The target is a DUF4231 domain-containing protein from Providencia.

Target sequence: MNKEQFNELERDYSNAESNRKWGMYIFIGAILVMIANISWGWSDSPVFVGIIIGGSLVFSAINYEKSKVLKRKLDQICTSRYGKTYKDSLIEIIHDKWI

Starting minibinder sequence: SNIPDVAKELREEAEAVAADPKNASFDARNLGKDGIKFLDDYEAAKKAGDKDKIKDISQPFLEDARLIGVSNGDESARLKNLAEELAAMILQAL

Every structure and binding effect here comes from computation, not from experiment.

## Step 1: Glutamate at 92

What does Q to E at position 92, in the binder's fourth helix, do? The modelled interaction stays about the same. Q92 rests against the target's I91, but the prediction cannot reliably place the E92 variant, so the fate of that contact is unclear. The starting design remains the parent, on which the next change is made.

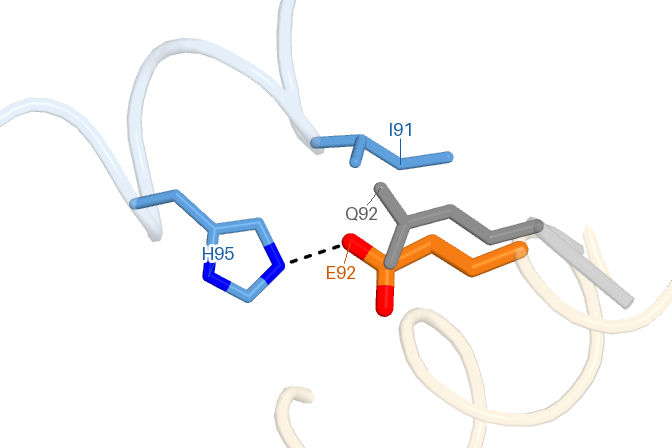
Q to E at position 92, with the old side chain in gray, the new one in orange and the target's I91 and H95 in blue. Only one of the repeated predictions is pictured each time, with dashes for its possible hydrogen bonds; the text counts only contacts that most of the models share.

## Step 2: Glycine at 87

Does A to G at position 87, in the same helix, matter? It is predicted to be harmless. Neither residue keeps a steady contact with the target, and although glycine tends to loosen helices, no cost shows here. With nothing gained, the parent stays.

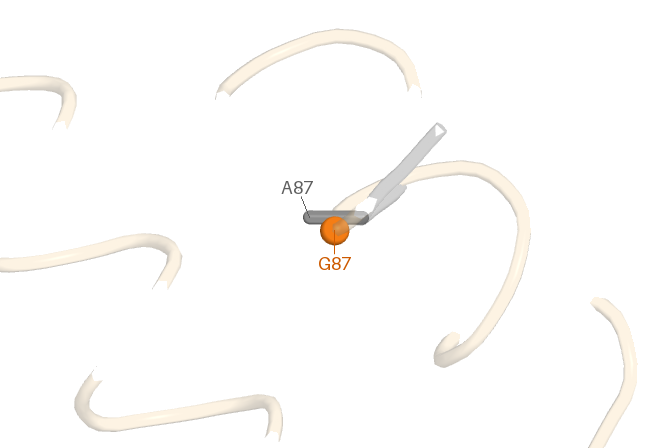
A to G at position 87, with no target residue near enough to draw.

## Step 3: Alanine at 63

What happens with E to A at position 63, in the third helix? The modelled interaction gets weaker. E63 lies against the target's K87 and L90, whereas the alanine variant has no dependable bound position. A lone methyl group probably cannot cover the same surface. The parent keeps E63.

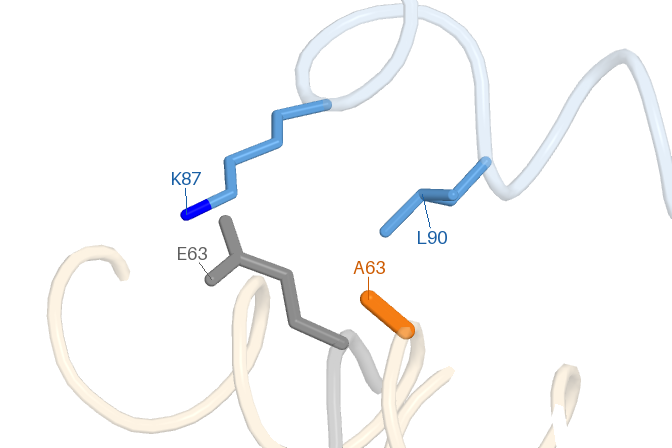
E to A at position 63, beside the target's K87 and L90.

## Step 4: Glutamine at 63

How about E to Q at position 63? This too is predicted to be harmful, and is set aside. Once again the binder's placement is uncertain. Glutamine is nearly glutamate's size but uncharged, so length alone seems insufficient. The negative charge may matter beside the target's positive K87.

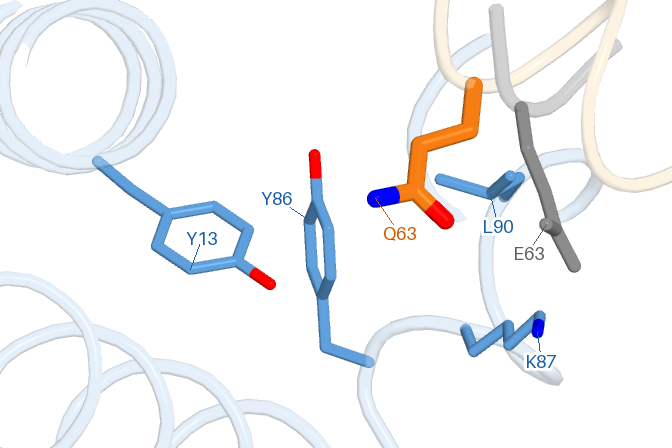
E to Q at position 63, among the target's Y13, Y86, K87 and L90.

## Step 5: Aspartate at 60

What comes of P to D at position 60, also in the third helix? The modelled interaction gets stronger. Proline has no lasting contact with the target, while D60 forms a salt bridge, a pairing of opposite charges, with the target's K87. That bridge is a likely reason, though removing a proline may also suit the helix.

Other contacts shift too. The binder's Q59 trades its hydrogen bond to the backbone of the target's K87 for one to neighboring D88, and now leans on K87. The binder's L67 meets the target's E10, and the binder's R66 is no longer close to the like charge of the target's K3. This variant becomes the parent.

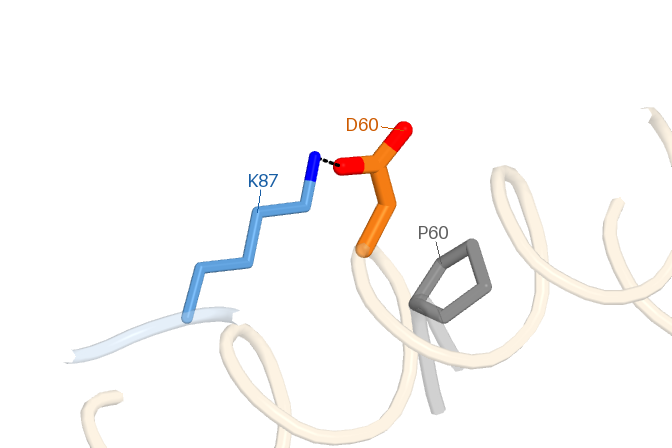
P to D at position 60, next to the target's K87.

## Step 6: Lysine at 56

Does reversing a charge in the third helix, D to K at position 56, make a difference? The predicted effect is neutral. D56 only grazes the target's K87. K56 brings a like charge near that lysine, and the binder's Q59 stops packing against it. Lysine's flexibility may soften the repulsion. The parent is unchanged.

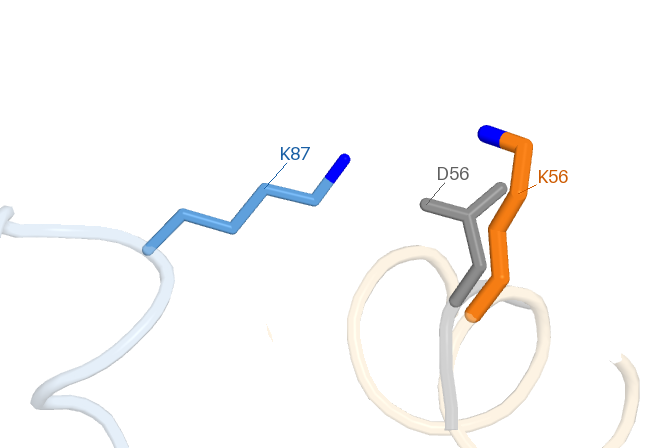
D to K at position 56, near the target's K87.

## Step 7: Lysine at 71

What about S to K at position 71, farther along the third helix? The modelled interaction gets much stronger. Serine makes no consistent contact, but K71 lies against the target's N15 and hydrogen bonds to its S18. Both partners are uncharged, so the benefit plausibly comes from a long side chain reaching a polar patch that serine misses. The binder's L67 loses its contact with the target's E10, apparently a small price. K71 joins D60 in the new parent.

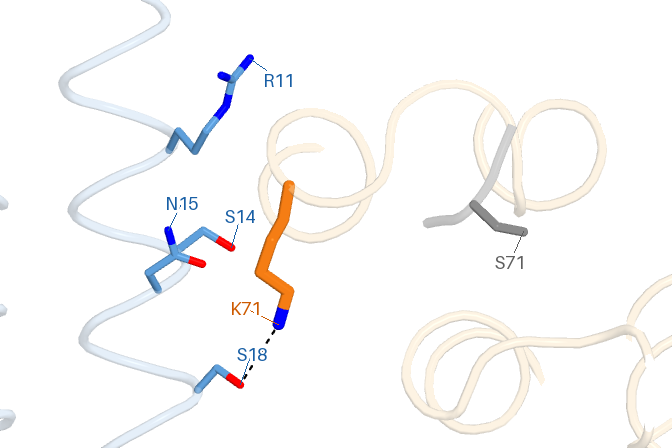
S to K at position 71, with the old binder overlaid on the new pose beside the target's R11, S14, N15 and S18.

## Step 8: Phenylalanine at 68

How does I to F at position 68, in the same helix, fare? It is predicted to be helpful. Its own contacts do not explain why, since both residues merely brush the target's S14.

Elsewhere, the binder's E63 gains packing with the target's Y86 and the binder's V70 with the target's R11, while the binder's K71 comes off the target's N15. The ring may act indirectly, by adjusting how the helix sits. F68 is carried into the parent.

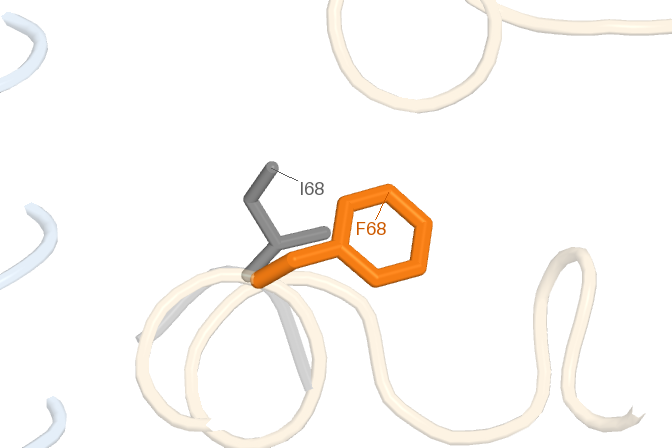
I to F at position 68, with no target residue within drawing range.

## Step 9: Arginine at 71

Does K to R at position 71 alter anything? The modelled interaction holds about level. In the parent, K71 touches and hydrogen bonds to the target's S18. R71 instead bonds to the target's S14 and packs along S14 and N15. This patch seems to offer a long hydrogen bond donor alternative footholds. The parent keeps lysine.

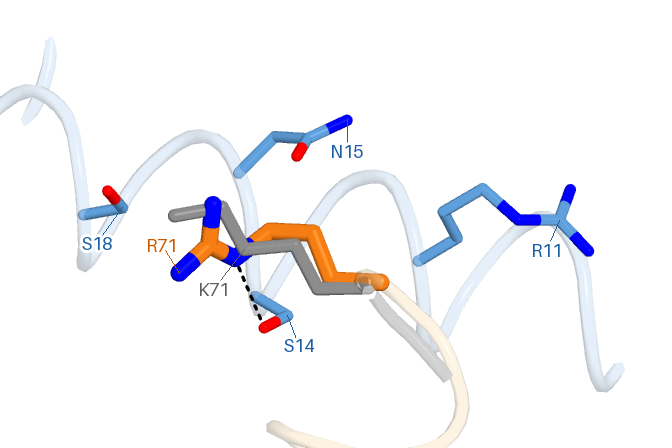
K to R at position 71, facing the target's R11, S14, N15 and S18.

## Step 10: Glutamine at 60

What follows from D to Q at position 60? The change is predicted to be harmless. The salt bridge to the target's K87 becomes a hydrogen bond to the same residue, which suggests that a polar partner is enough here, even without a charge. D60 stays in the parent.

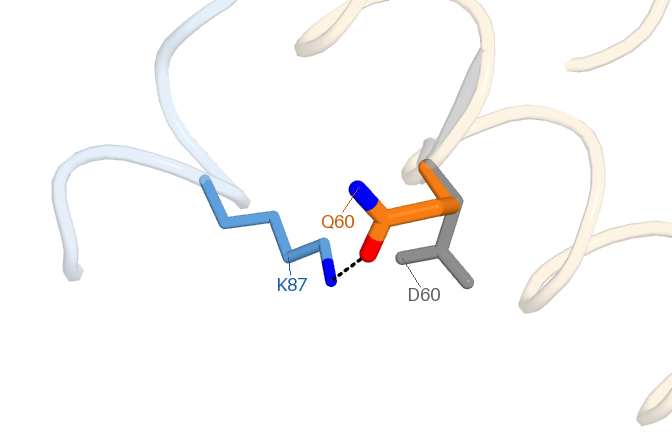
D to Q at position 60, alongside the target's K87.

## Step 11: Lysine at 70

What does V to K at position 70, in the third helix, bring? The modelled interaction gets weaker. V70 sits against the target's E10 and R11. K70 keeps that packing, and adds a salt bridge to the target's E10 and a hydrogen bond to its N7.

However, the binder's R66 already uses those partners. It now packs against the target's E10 but loses its hydrogen bond to N7 and its contact with L90. The lysine may be displacing a better placed neighbor, so its new contacts bring no net benefit. The parent retains V70.

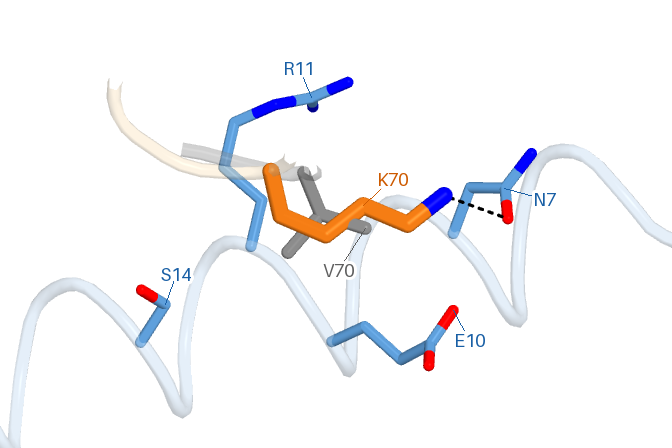
V to K at position 70, with the target's N7, E10, R11 and S14.

## Step 12: Leucine at 84

How does the design respond to E to L at position 84, in the fourth helix? Predicted binding is essentially unchanged. Both side chains rest on the target's I94, and the binder's L62 picks up a contact with the target's I91. The carbon stem of glutamate may already supply the packing this spot needs. The change is not kept.

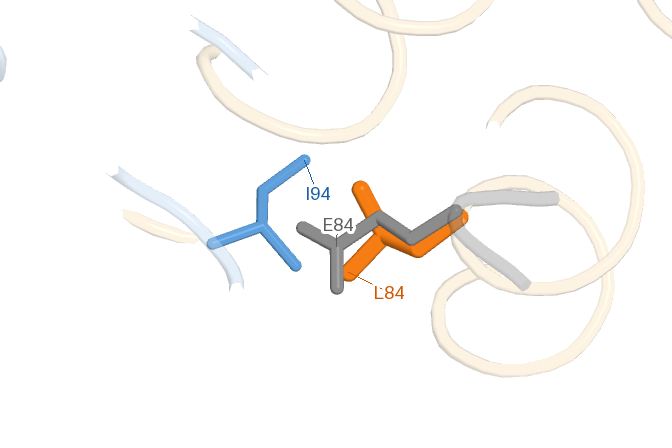
E to L at position 84, by the target's I94.

## Step 13: Tyrosine at 68

Does adding a hydroxyl, with F to Y at position 68, matter? The modelled interaction is about as strong as before. F68 only skims the target's S14, and Y68 has no stable contact. Either ring seems acceptable, which fits an indirect role for this position. F68 remains.

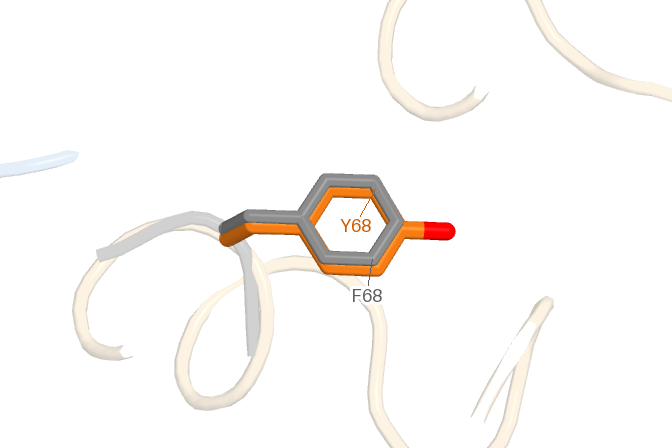
F to Y at position 68, with no target residue close enough to show.

## Step 14: Glutamate at 62

What is the effect of L to E at position 62, in the third helix? It is predicted to be very harmful. L62 nestles against the target's L90 and I94, while the glutamate variant yields no trustworthy bound arrangement. The likely cause is that a charged group would have to shed water to lie on this hydrophobic patch, with no opposite charge there to compensate. The parent keeps leucine.

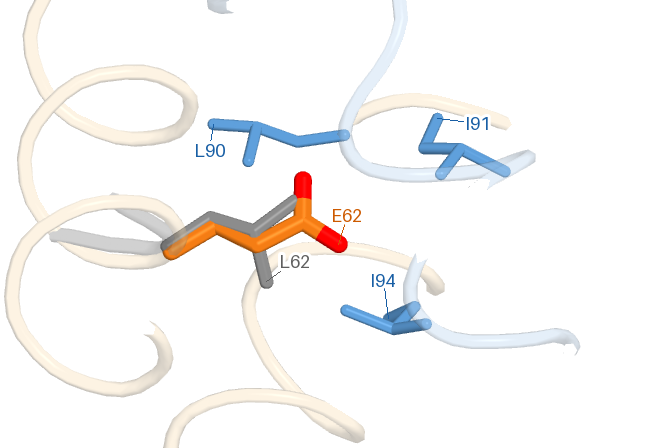
L to E at position 62, with the variant overlaid on the parent's pose beside the target's L90, I91 and I94.

## Step 15: Isoleucine at 26

What happens in the second helix with F to I at position 26? The modelled interaction stays much the same. F26 lies against the target's W22 and Y25, and isoleucine keeps only the W22 contact. Neither an aromatic ring nor reaching Y25 appears essential. The parent stays as it is.

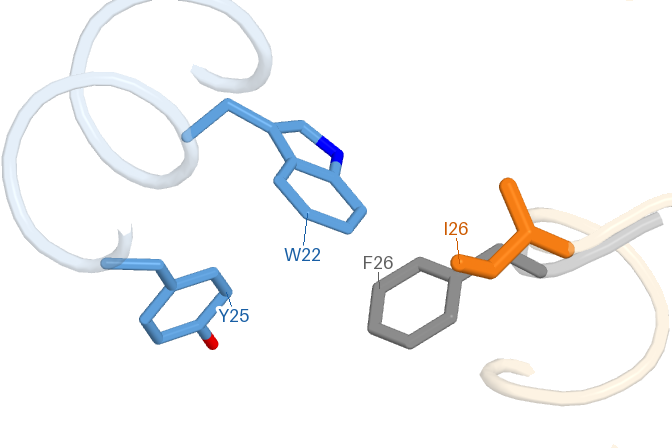
F to I at position 26, near the target's W22 and Y25.

## Step 16: Valine at 26

And with a smaller residue still, F to V at position 26? This is also predicted to be harmless. Valine loses the target's Y25 and hardly reaches its W22, so this aromatic patch probably contributes little in these designs. F26 is retained.

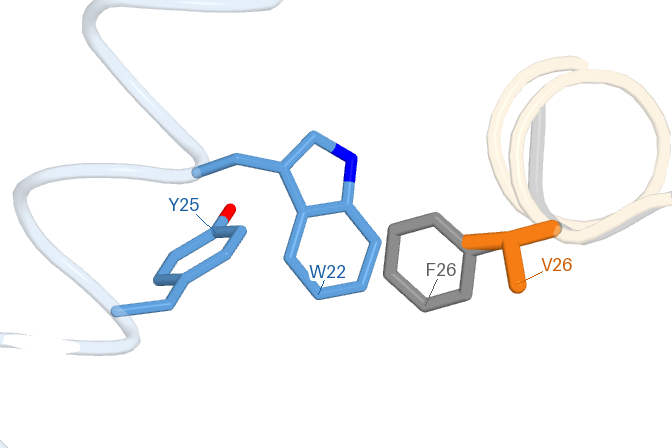
F to V at position 26, shown with the target's W22 and Y25.

## Step 17: Glutamate at 92 again

How does Q to E at position 92 behave in the current parent? The predicted effect is again neutral. This time the variant can be placed, and E92 lies against the target's I91 just as Q92 does. The contact seems to depend on their shared shape more than on charge. The parent keeps Q92.

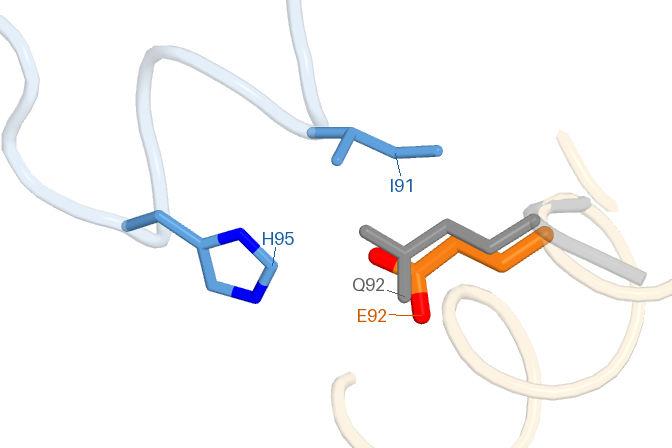
Q to E at position 92, beside the target's I91 and H95.

## What the predictions favor

The best design combines P to D at position 60, S to K at position 71 and I to F at position 68. Its modelled interaction is much stronger than the starting design's, and its interface is predicted with confidence.

Final sequence: SNIPDVAKELREEAEAVAADPKNASFDARNLGKDGIKFLDDYEAAKKAGDKDKIKDISQDFLEDARLFGVKNGDESARLKNLAEELAAMILQAL

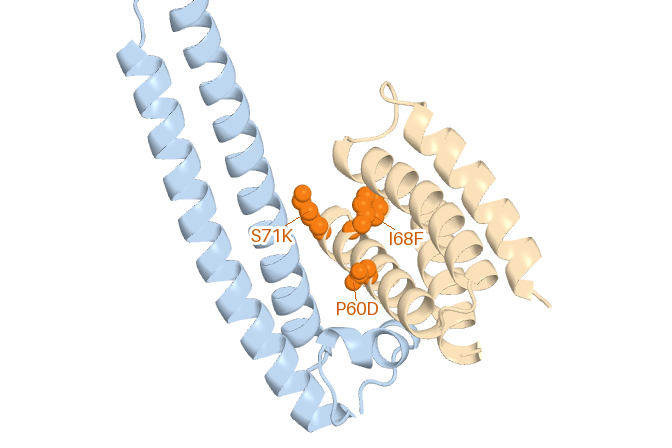
The whole final complex, with the target in pale blue, the binder in pale orange and side chains that differ from the start as orange spheres.

The binder's third helix carries most of the interface. The predictions favor hydrophobic leucine at 62 against the target's L90 and I94, and glutamate at 63 against its Y86 and L90. They favor a polar partner for the target's K87 at position 60, either aspartate or glutamine, and a long donor at 71, either lysine or arginine, for the target's S14, N15 and S18 patch. An aromatic residue does well at 68, for reasons its direct contacts leave open.

The binder's Q59, R66, L67 and L91 also touch the target, but no change tests them directly. Positions 26, 84 and 92 make contacts yet tolerate the substitutions tried.

The changes to avoid are an acidic residue at 62, alanine or glutamine at 63, and lysine at 70. There the predictions prefer compact valine, which leaves the binder's R66 free to engage the target's N7, E10 and L90.